Editing a minibinder against catechol 2,3-dioxygenase

An arginine on a helix, set among small alanines and a glycine, is the landmark of this site on catechol 2,3-dioxygenase from Actinomycetota. The site also takes in an aspartate on another helix and several nearby strands. All structures and effects described here come from a structural model and remain untested by experiment.

The target sequence is: MRNLDGAHMRLARPTRDMDAAVRFWVDGLGMTLQGRKLEDGAPYAELAFVGWPEAAWHLEIVKDAVVSPNPTEEDLLVLYLAGPIDEALIGRIKAAGGAAVEARNPYWNEHGVTVEDPDGYRLVLSTRDWS

The starting binder, 89 residues long, is: MLSLEEAKDKLLKFIEEMKDGTLSLVVERKNGKKFEITVFAFEENDYARISVYKADSDGFYKPYFVRSDLDKEEAKEVLKKAVEKIKEE

Predicted structure:
Amino acid sequence: MRNLDGAHMRLARPTRDMDAAVRFWVDGLGMTLQGRKLEDGAPYAELAFVGWPEAAWHLEIVKDAVVSPNPTEEDLLVLYLAGPIDEALIGRIKAAGGAAVEARNPYWNEHGVTVEDPDGYRLVLSTRDWS
Amino acid sequence: MLSLEEAKDKLLKFIEEMKDGTLSLVVERKNGKKFEITVFAFEENDYARISVYKADSDGFYKPYFVRSDLDKEEAKEVLKKAVEKIKEE
């Protein structure tokens, strides 16, 4: 068993539209679609796993008939990039269905760009270094 | 159902137009293997991403061939290579 501080993290979130969600996280942000369940003989939930192969974390996206996304503006995923944000990345995110938004906490506006995925989940691309 | 060659032709045309968007096509080979081929294009930066996923026995499509940060001409060549790789399956 790994120690808790070395564990791989999964964050699971519902989606209203699996194709839109995958487009945002994979085509826009550049994550890898690590696996996607082909819908076969409903009523099975659709599943997608997205992330970077070398990262100690990934997202599980689930389209479920009963559970809908309900994020708040403070339910944040933050990526500390230790450098400026490439405007081409923001453009790709928008072309893939994302939206740049003003963060509720101005700290995030001063030190990055906040985007929303198609379900309203917020991702902060921070220019800061985590240390 | 689209053949692999029909999918290739449609995806090449999509790349040539280089308009913002995604085109995703599923093909089934004669041996029963299934692939999803996706092209994402972002016109402003002449950027494309070619992604191929192969279905496993449980029906999960997993990465088979992925190349990013391709301009239009690179994307056409990479798509052709991806199609040839699928044919080897």

The binder's Phe40 and Phe42 lie against the target helix carrying that arginine, Arg92, while binder residues 58 to 63 run alongside target residues 33 to 38. Each mutant is compared with the parent sequence, meaning the best design so far.

The first edit to the binder is Thr38 to Ser, and the predicted outcome is an improvement. Thr38, on the second strand, only grazes the target's Asp27, and serine makes no lasting contact, so the contacts do not explain the gain. Ser38 enters the parent sequence.

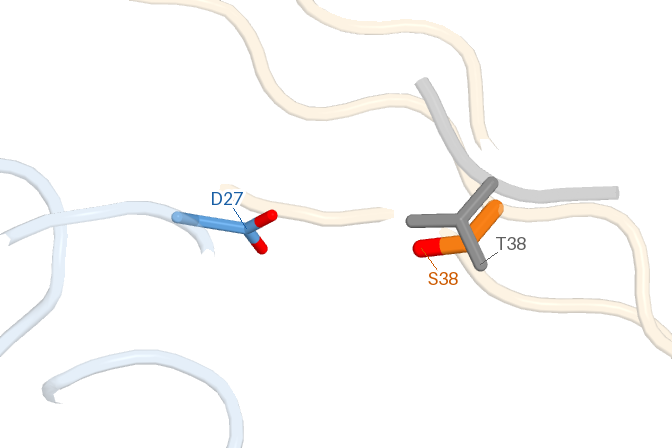
Thr38 to Ser near the target's Asp27, with the old side chain gray, the new one orange and target residues blue. These views use one predicted model apiece and draw its polar contacts as dashes; the discussion ignores those that don't recur across predictions.

The model says Asp58 to Glu weakens the interface. Either residue in this binder loop hydrogen bonds through its backbone to the target's Lys37, leaving no evident reason for the loss. Asp58 stays.

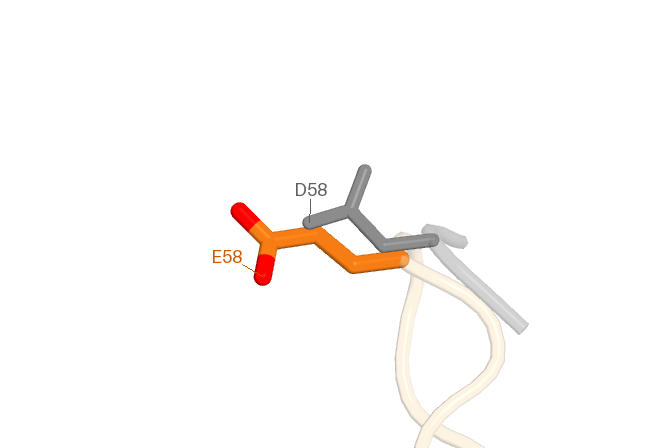
Asp58 to Glu, with no target residue near enough to draw.

Following Phe35 to Tyr and Ser38 back to Thr, the complex shows impaired binding in the model. Neither position holds a steady target contact, before or after. Elsewhere, the binder's Asp20 leaves the target's Ala95, and its Thr22 loses the target's Arg23 and Asp27. The blame cannot be apportioned, and both edits are dropped.

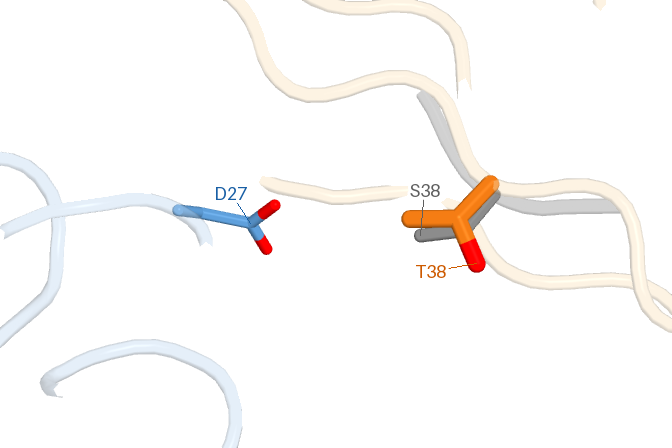
Ser38 to Thr beside the target's Asp27.

Phe42 to Val is predicted to leave the binder gripping more tightly. The phenylalanine rests on the target's Gly91, Arg92 and Ala95; valine keeps the latter two. A short, branched side chain suits a strand and may let this one settle more comfortably against the helix. Val42 is carried forward.

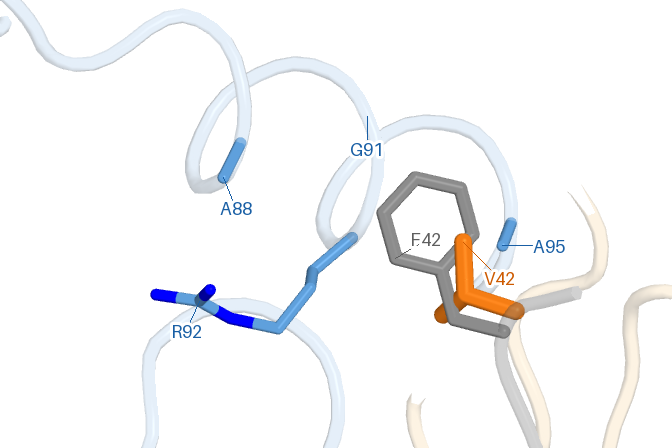
Phe42 to Val facing the target's Ala88, Gly91, Arg92 and Ala95.

According to the prediction, Asp20 to Trp makes the binder far worse at holding the target. Both residues touch the target's Ala95 from a binder loop, so the big ring finds no new partner. Perhaps it strains the loop, though the contacts cannot tell us. Asp20 is kept.

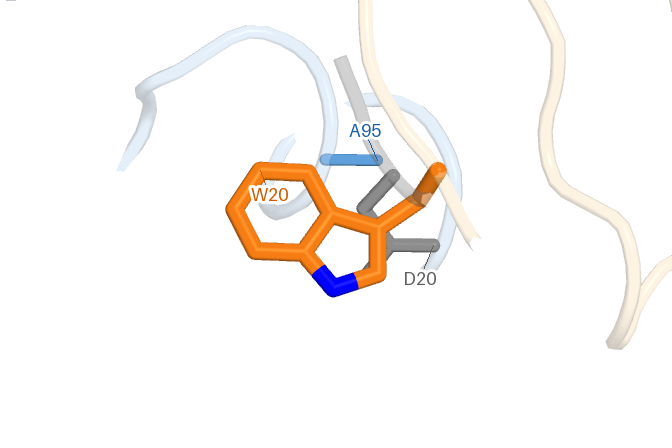
Asp20 to Trp next to the target's Ala95.

For Phe60 to Ile, the computed verdict is detrimental. From the binder's fourth strand, the phenylalanine lies along the target's Arg36 and Lys37 and reaches its Phe49. Isoleucine adds the target's Gly35 but falls short of Phe49, and that lost aromatic contact plausibly outweighs a new hydrogen bond from the binder's Asn45 to the target's Ala88 backbone. The edit is discarded.

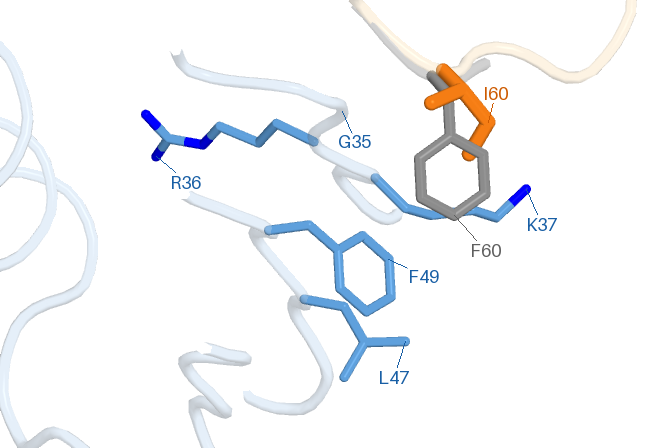
Phe60 to Ile among the target's Gly35, Arg36, Lys37, Leu47 and Phe49.

The next mutant combines Phe40 to Tyr with Gly59 to Glu, and the predicted outcome is a steep decline. In the parent sequence, Phe40 sits among the target's Asp27, Arg92, Ala95 and Ala96, while Gly59 skims target residues 36 to 38. The model cannot place the mutant reliably, so there are no new contacts to read. Either edit might crowd the interface, and neither is retained.

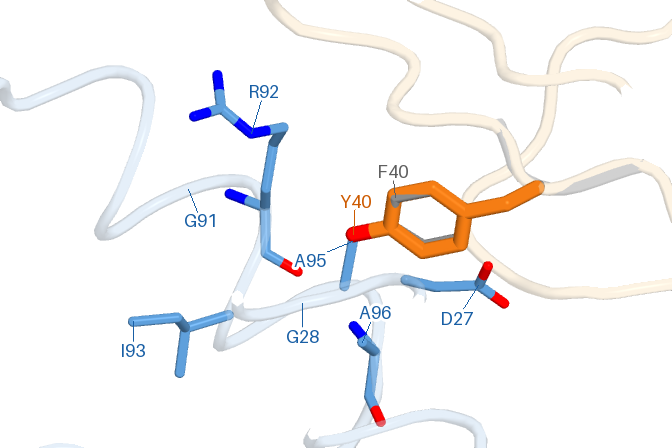
Phe40 to Tyr, overlaid on the earlier design's pose, with the target's Asp27, Arg92, Ala95, Ala96 and neighbors.

The model finds that Thr22 to Asp weakens the interface. On the binder's first strand, threonine touches the target's Arg23 and hydrogen bonds to its Asp27. Aspartate gains a salt bridge to Arg23, but gives up the hydrogen bond and puts negative charge beside Asp27, apparently a poor trade. Thr22 remains.

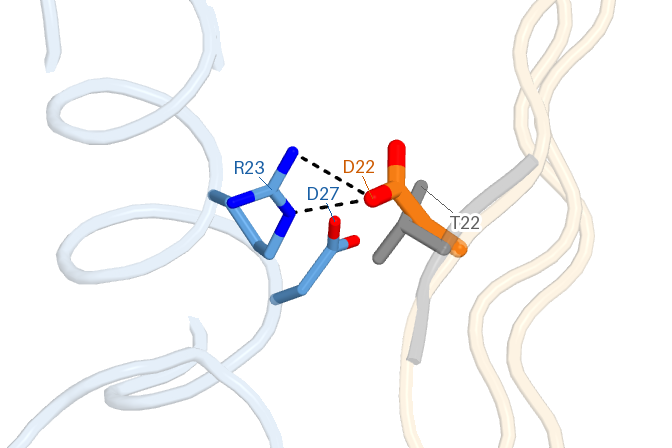
Thr22 to Asp with the target's Arg23 and Asp27.

Following Met18 to Phe and Phe60 to Trp, the modelled complex shows improved binding. Binder loop position 18 has no steady target contact with either residue. Tryptophan keeps the target's Arg36, Lys37 and Phe49 and extends to its Gly35 and Leu47, and the binder's Asn45 bonds to the target's Ala88 backbone. The broader ring is an appealing explanation, but this mutant cannot separate the edits. Both join the parent sequence.

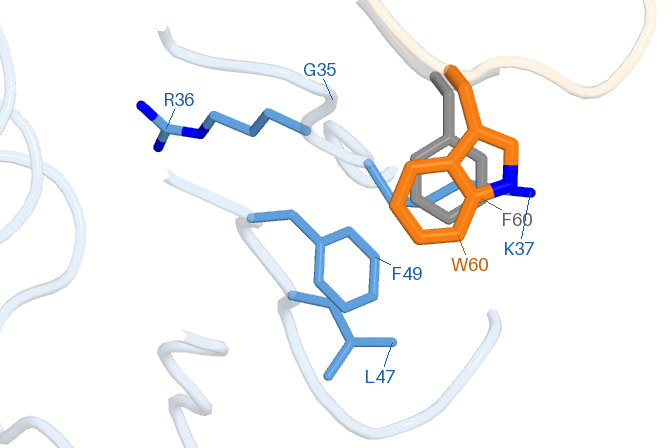
Phe60 to Trp against the target's Gly35, Arg36, Lys37, Leu47 and Phe49.

Val42 to Met is expected to leave the binder holding much less tightly. Methionine keeps the target's Arg92 and Ala95 and reaches Gly91, as phenylalanine did. The binder's Asn45 loses its hydrogen bond, its Arg49 switches from the backbone of the target's Met31 to that of Val26, and its Glu36 gains a salt bridge to the target's Arg36. Such scattered changes suggest that the longer side chain shifts the whole binder. Val42 stays.

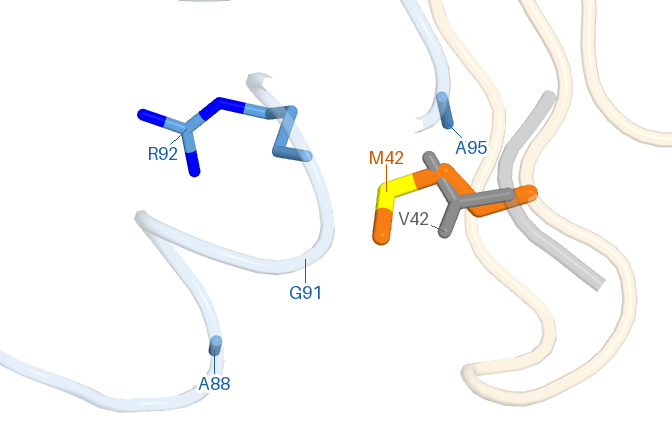
Val42 to Met facing the target's Ala88, Gly91, Arg92 and Ala95.

According to the prediction, Glu36 to Leu makes the binder about as good at holding the target as before. This second-strand glutamate only brushes the target's Arg36 and Leu38, and leucine makes no steady contact, so little seems to be at stake. The parent sequence is unchanged.

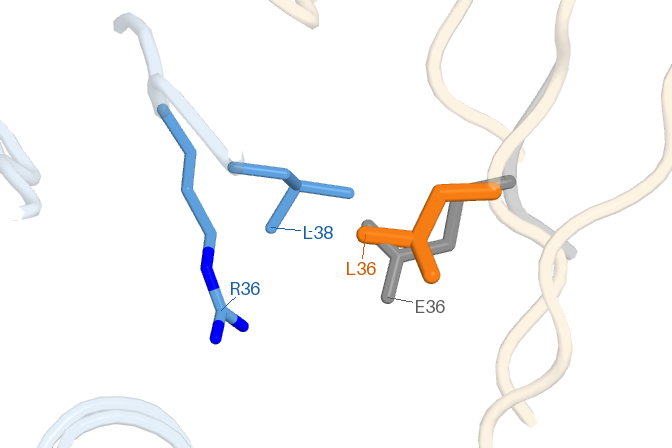
Glu36 to Leu near the target's Arg36 and Leu38.

For Tyr53 to Leu, the computed verdict is unfavorable. Tyrosine, on the third strand, rests on the target's Leu33, and leucine touches both Leu33 and the target's Arg36. Meanwhile the binder's Arg49 trades its bond to the target's Met31 backbone for a salt bridge to Asp27. The flat ring may seat the sheet better, and it is retained.

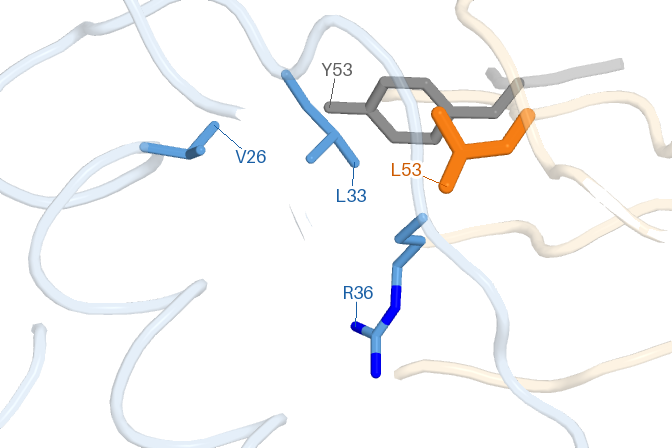
Tyr53 to Leu with the target's Val26, Leu33 and Arg36.

The binder next receives Val26 to Phe and Trp60 to Asp, and the predicted outcome is a sharp decline. Position 26, on the first strand, goes from grazing the target's Leu38 to resting against it. Aspartate forms a salt bridge with the target's Lys37 but surrenders the tryptophan's packing. New contacts from the binder's Arg49 and Lys62 do not rescue the mutant. The missing ring is the likelier culprit, though the edits are confounded, and both are dropped.

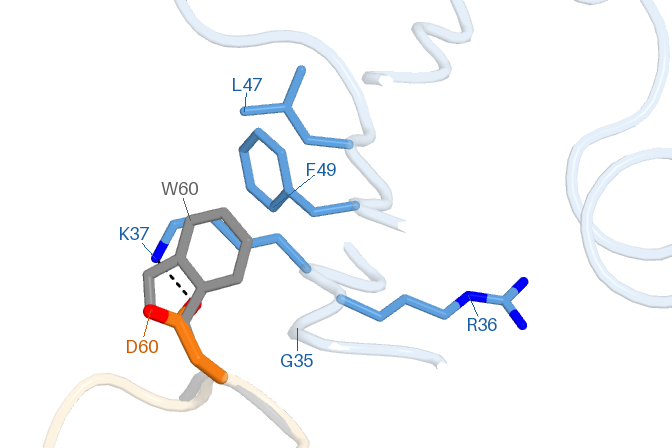
Trp60 to Asp among the target's Gly35, Arg36, Lys37, Leu47 and Phe49.

The model says Tyr47 to Gln weakens the interface. This third-strand tyrosine lies against the target's Arg92, a natural partner for an aromatic ring, whereas glutamine finds no steady contact. The binder's Pro63 also leaves the target's Gln34, and its Arg49 again moves from the target's Met31 to Val26. Tyr47 is kept.

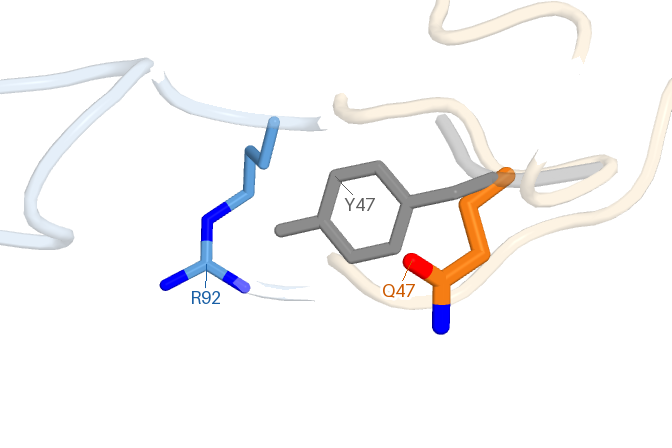
Tyr47 to Gln beside the target's Arg92.

Following Trp60 to Val, the complex shows severely impaired binding in the model. Valine touches only the target's Gly35, abandoning Arg36, Lys37, Leu47 and Phe49. This single edit suggests that greasiness is not enough here without size and reach. Trp60 stays.

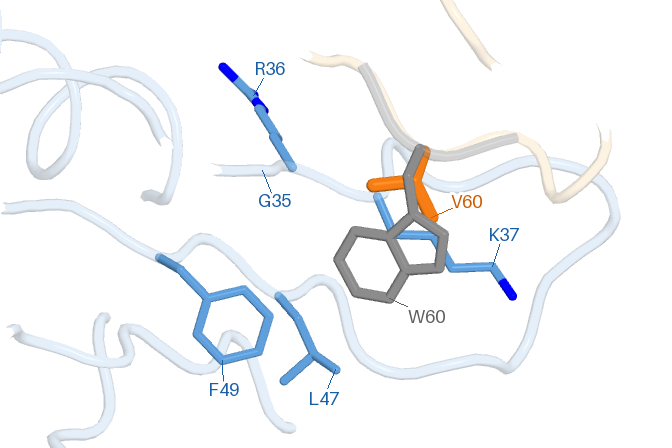
Trp60 to Val with the target's Gly35, Arg36, Lys37, Leu47 and Phe49.

Phe40 to Tyr, now alone, is predicted to leave the binder attached far less tightly. The ring still meets the target's Asp27, Ala95 and Ala96, but packing against Arg92 gives way to a hydrogen bond with its backbone. The added hydroxyl probably fits poorly in this snug spot, which could also account for the earlier double mutant. Phe40 remains.

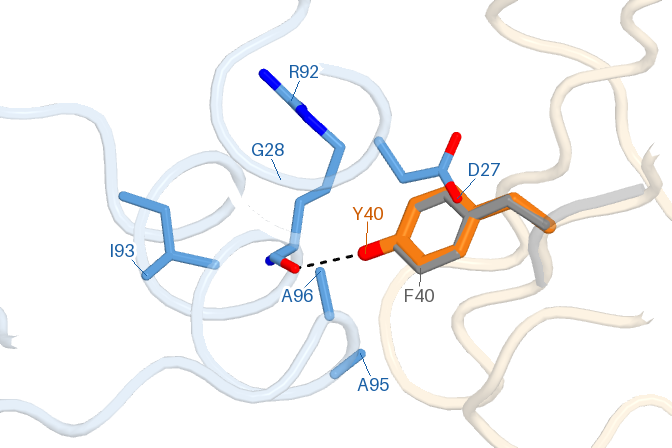
Phe40 to Tyr among the target's Asp27, Arg92, Ala95, Ala96 and neighbors.

According to the prediction, Glu16 to Lys with Lys19 to Pro makes the binder essentially no better or worse at holding the target. These helix and loop positions have no steady target contact before or after, and the only addition is the binder's Glu36 touching the target's Leu38. Neither edit is adopted.

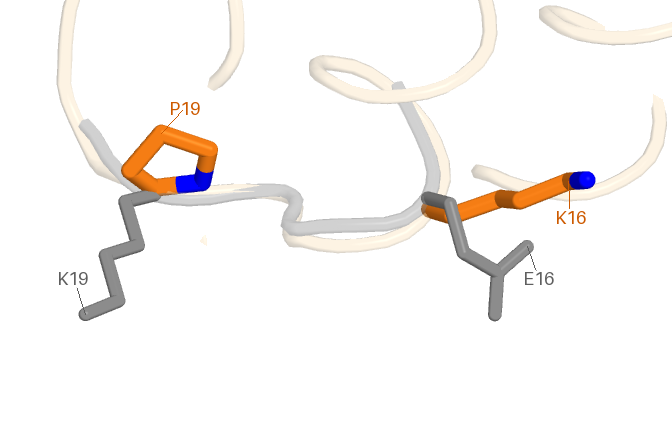
Glu16 to Lys and Lys19 to Pro, with no target residue near enough to draw.

The best design overall carries Met18 to Phe, Thr38 to Ser, Phe42 to Val and Phe60 to Trp. It is predicted to bind far better than the starting binder, with a confidently modelled interface.

Its sequence is: MLSLEEAKDKLLKFIEEFKDGTLSLVVERKNGKKFEISVFAVEENDYARISVYKADSDGWYKPYFVRSDLDKEEAKEVLKKAVEKIKEE

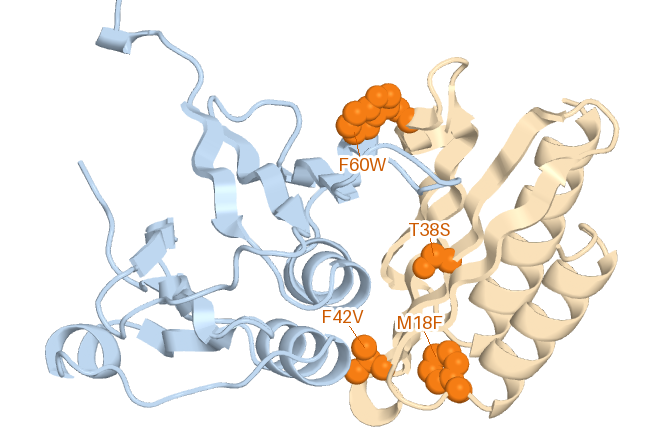
The final complex, target pale blue and binder pale orange, with side chains that differ from the start as orange spheres.

Against the target's Arg92 helix, the predictions favor a plain phenylalanine at binder position 40, a compact valine at 42 and an aromatic tyrosine at 47. Against the target's strands, they favor a large aromatic at 60 that reaches Phe49, with tryptophan in the best design, and a tyrosine at 53 over Leu33. Beside the target's Asp27, they prefer a neutral hydrogen bond donor, threonine, at 22, and serine at 38. The best design also keeps backbone pairing between its Tyr61 and the target's Arg36, and a bond from its Arg49 to the target's Met31 backbone.

The predictions disfavor a ring hydroxyl at binder position 40, long side chains at 42, small ones at 60, tryptophan at 20, glutamate at 58 and negative charge at 22. Every mutant that gains a salt bridge fares worse in the model, so a new charge pair looks like poor compensation for disturbing a close fit.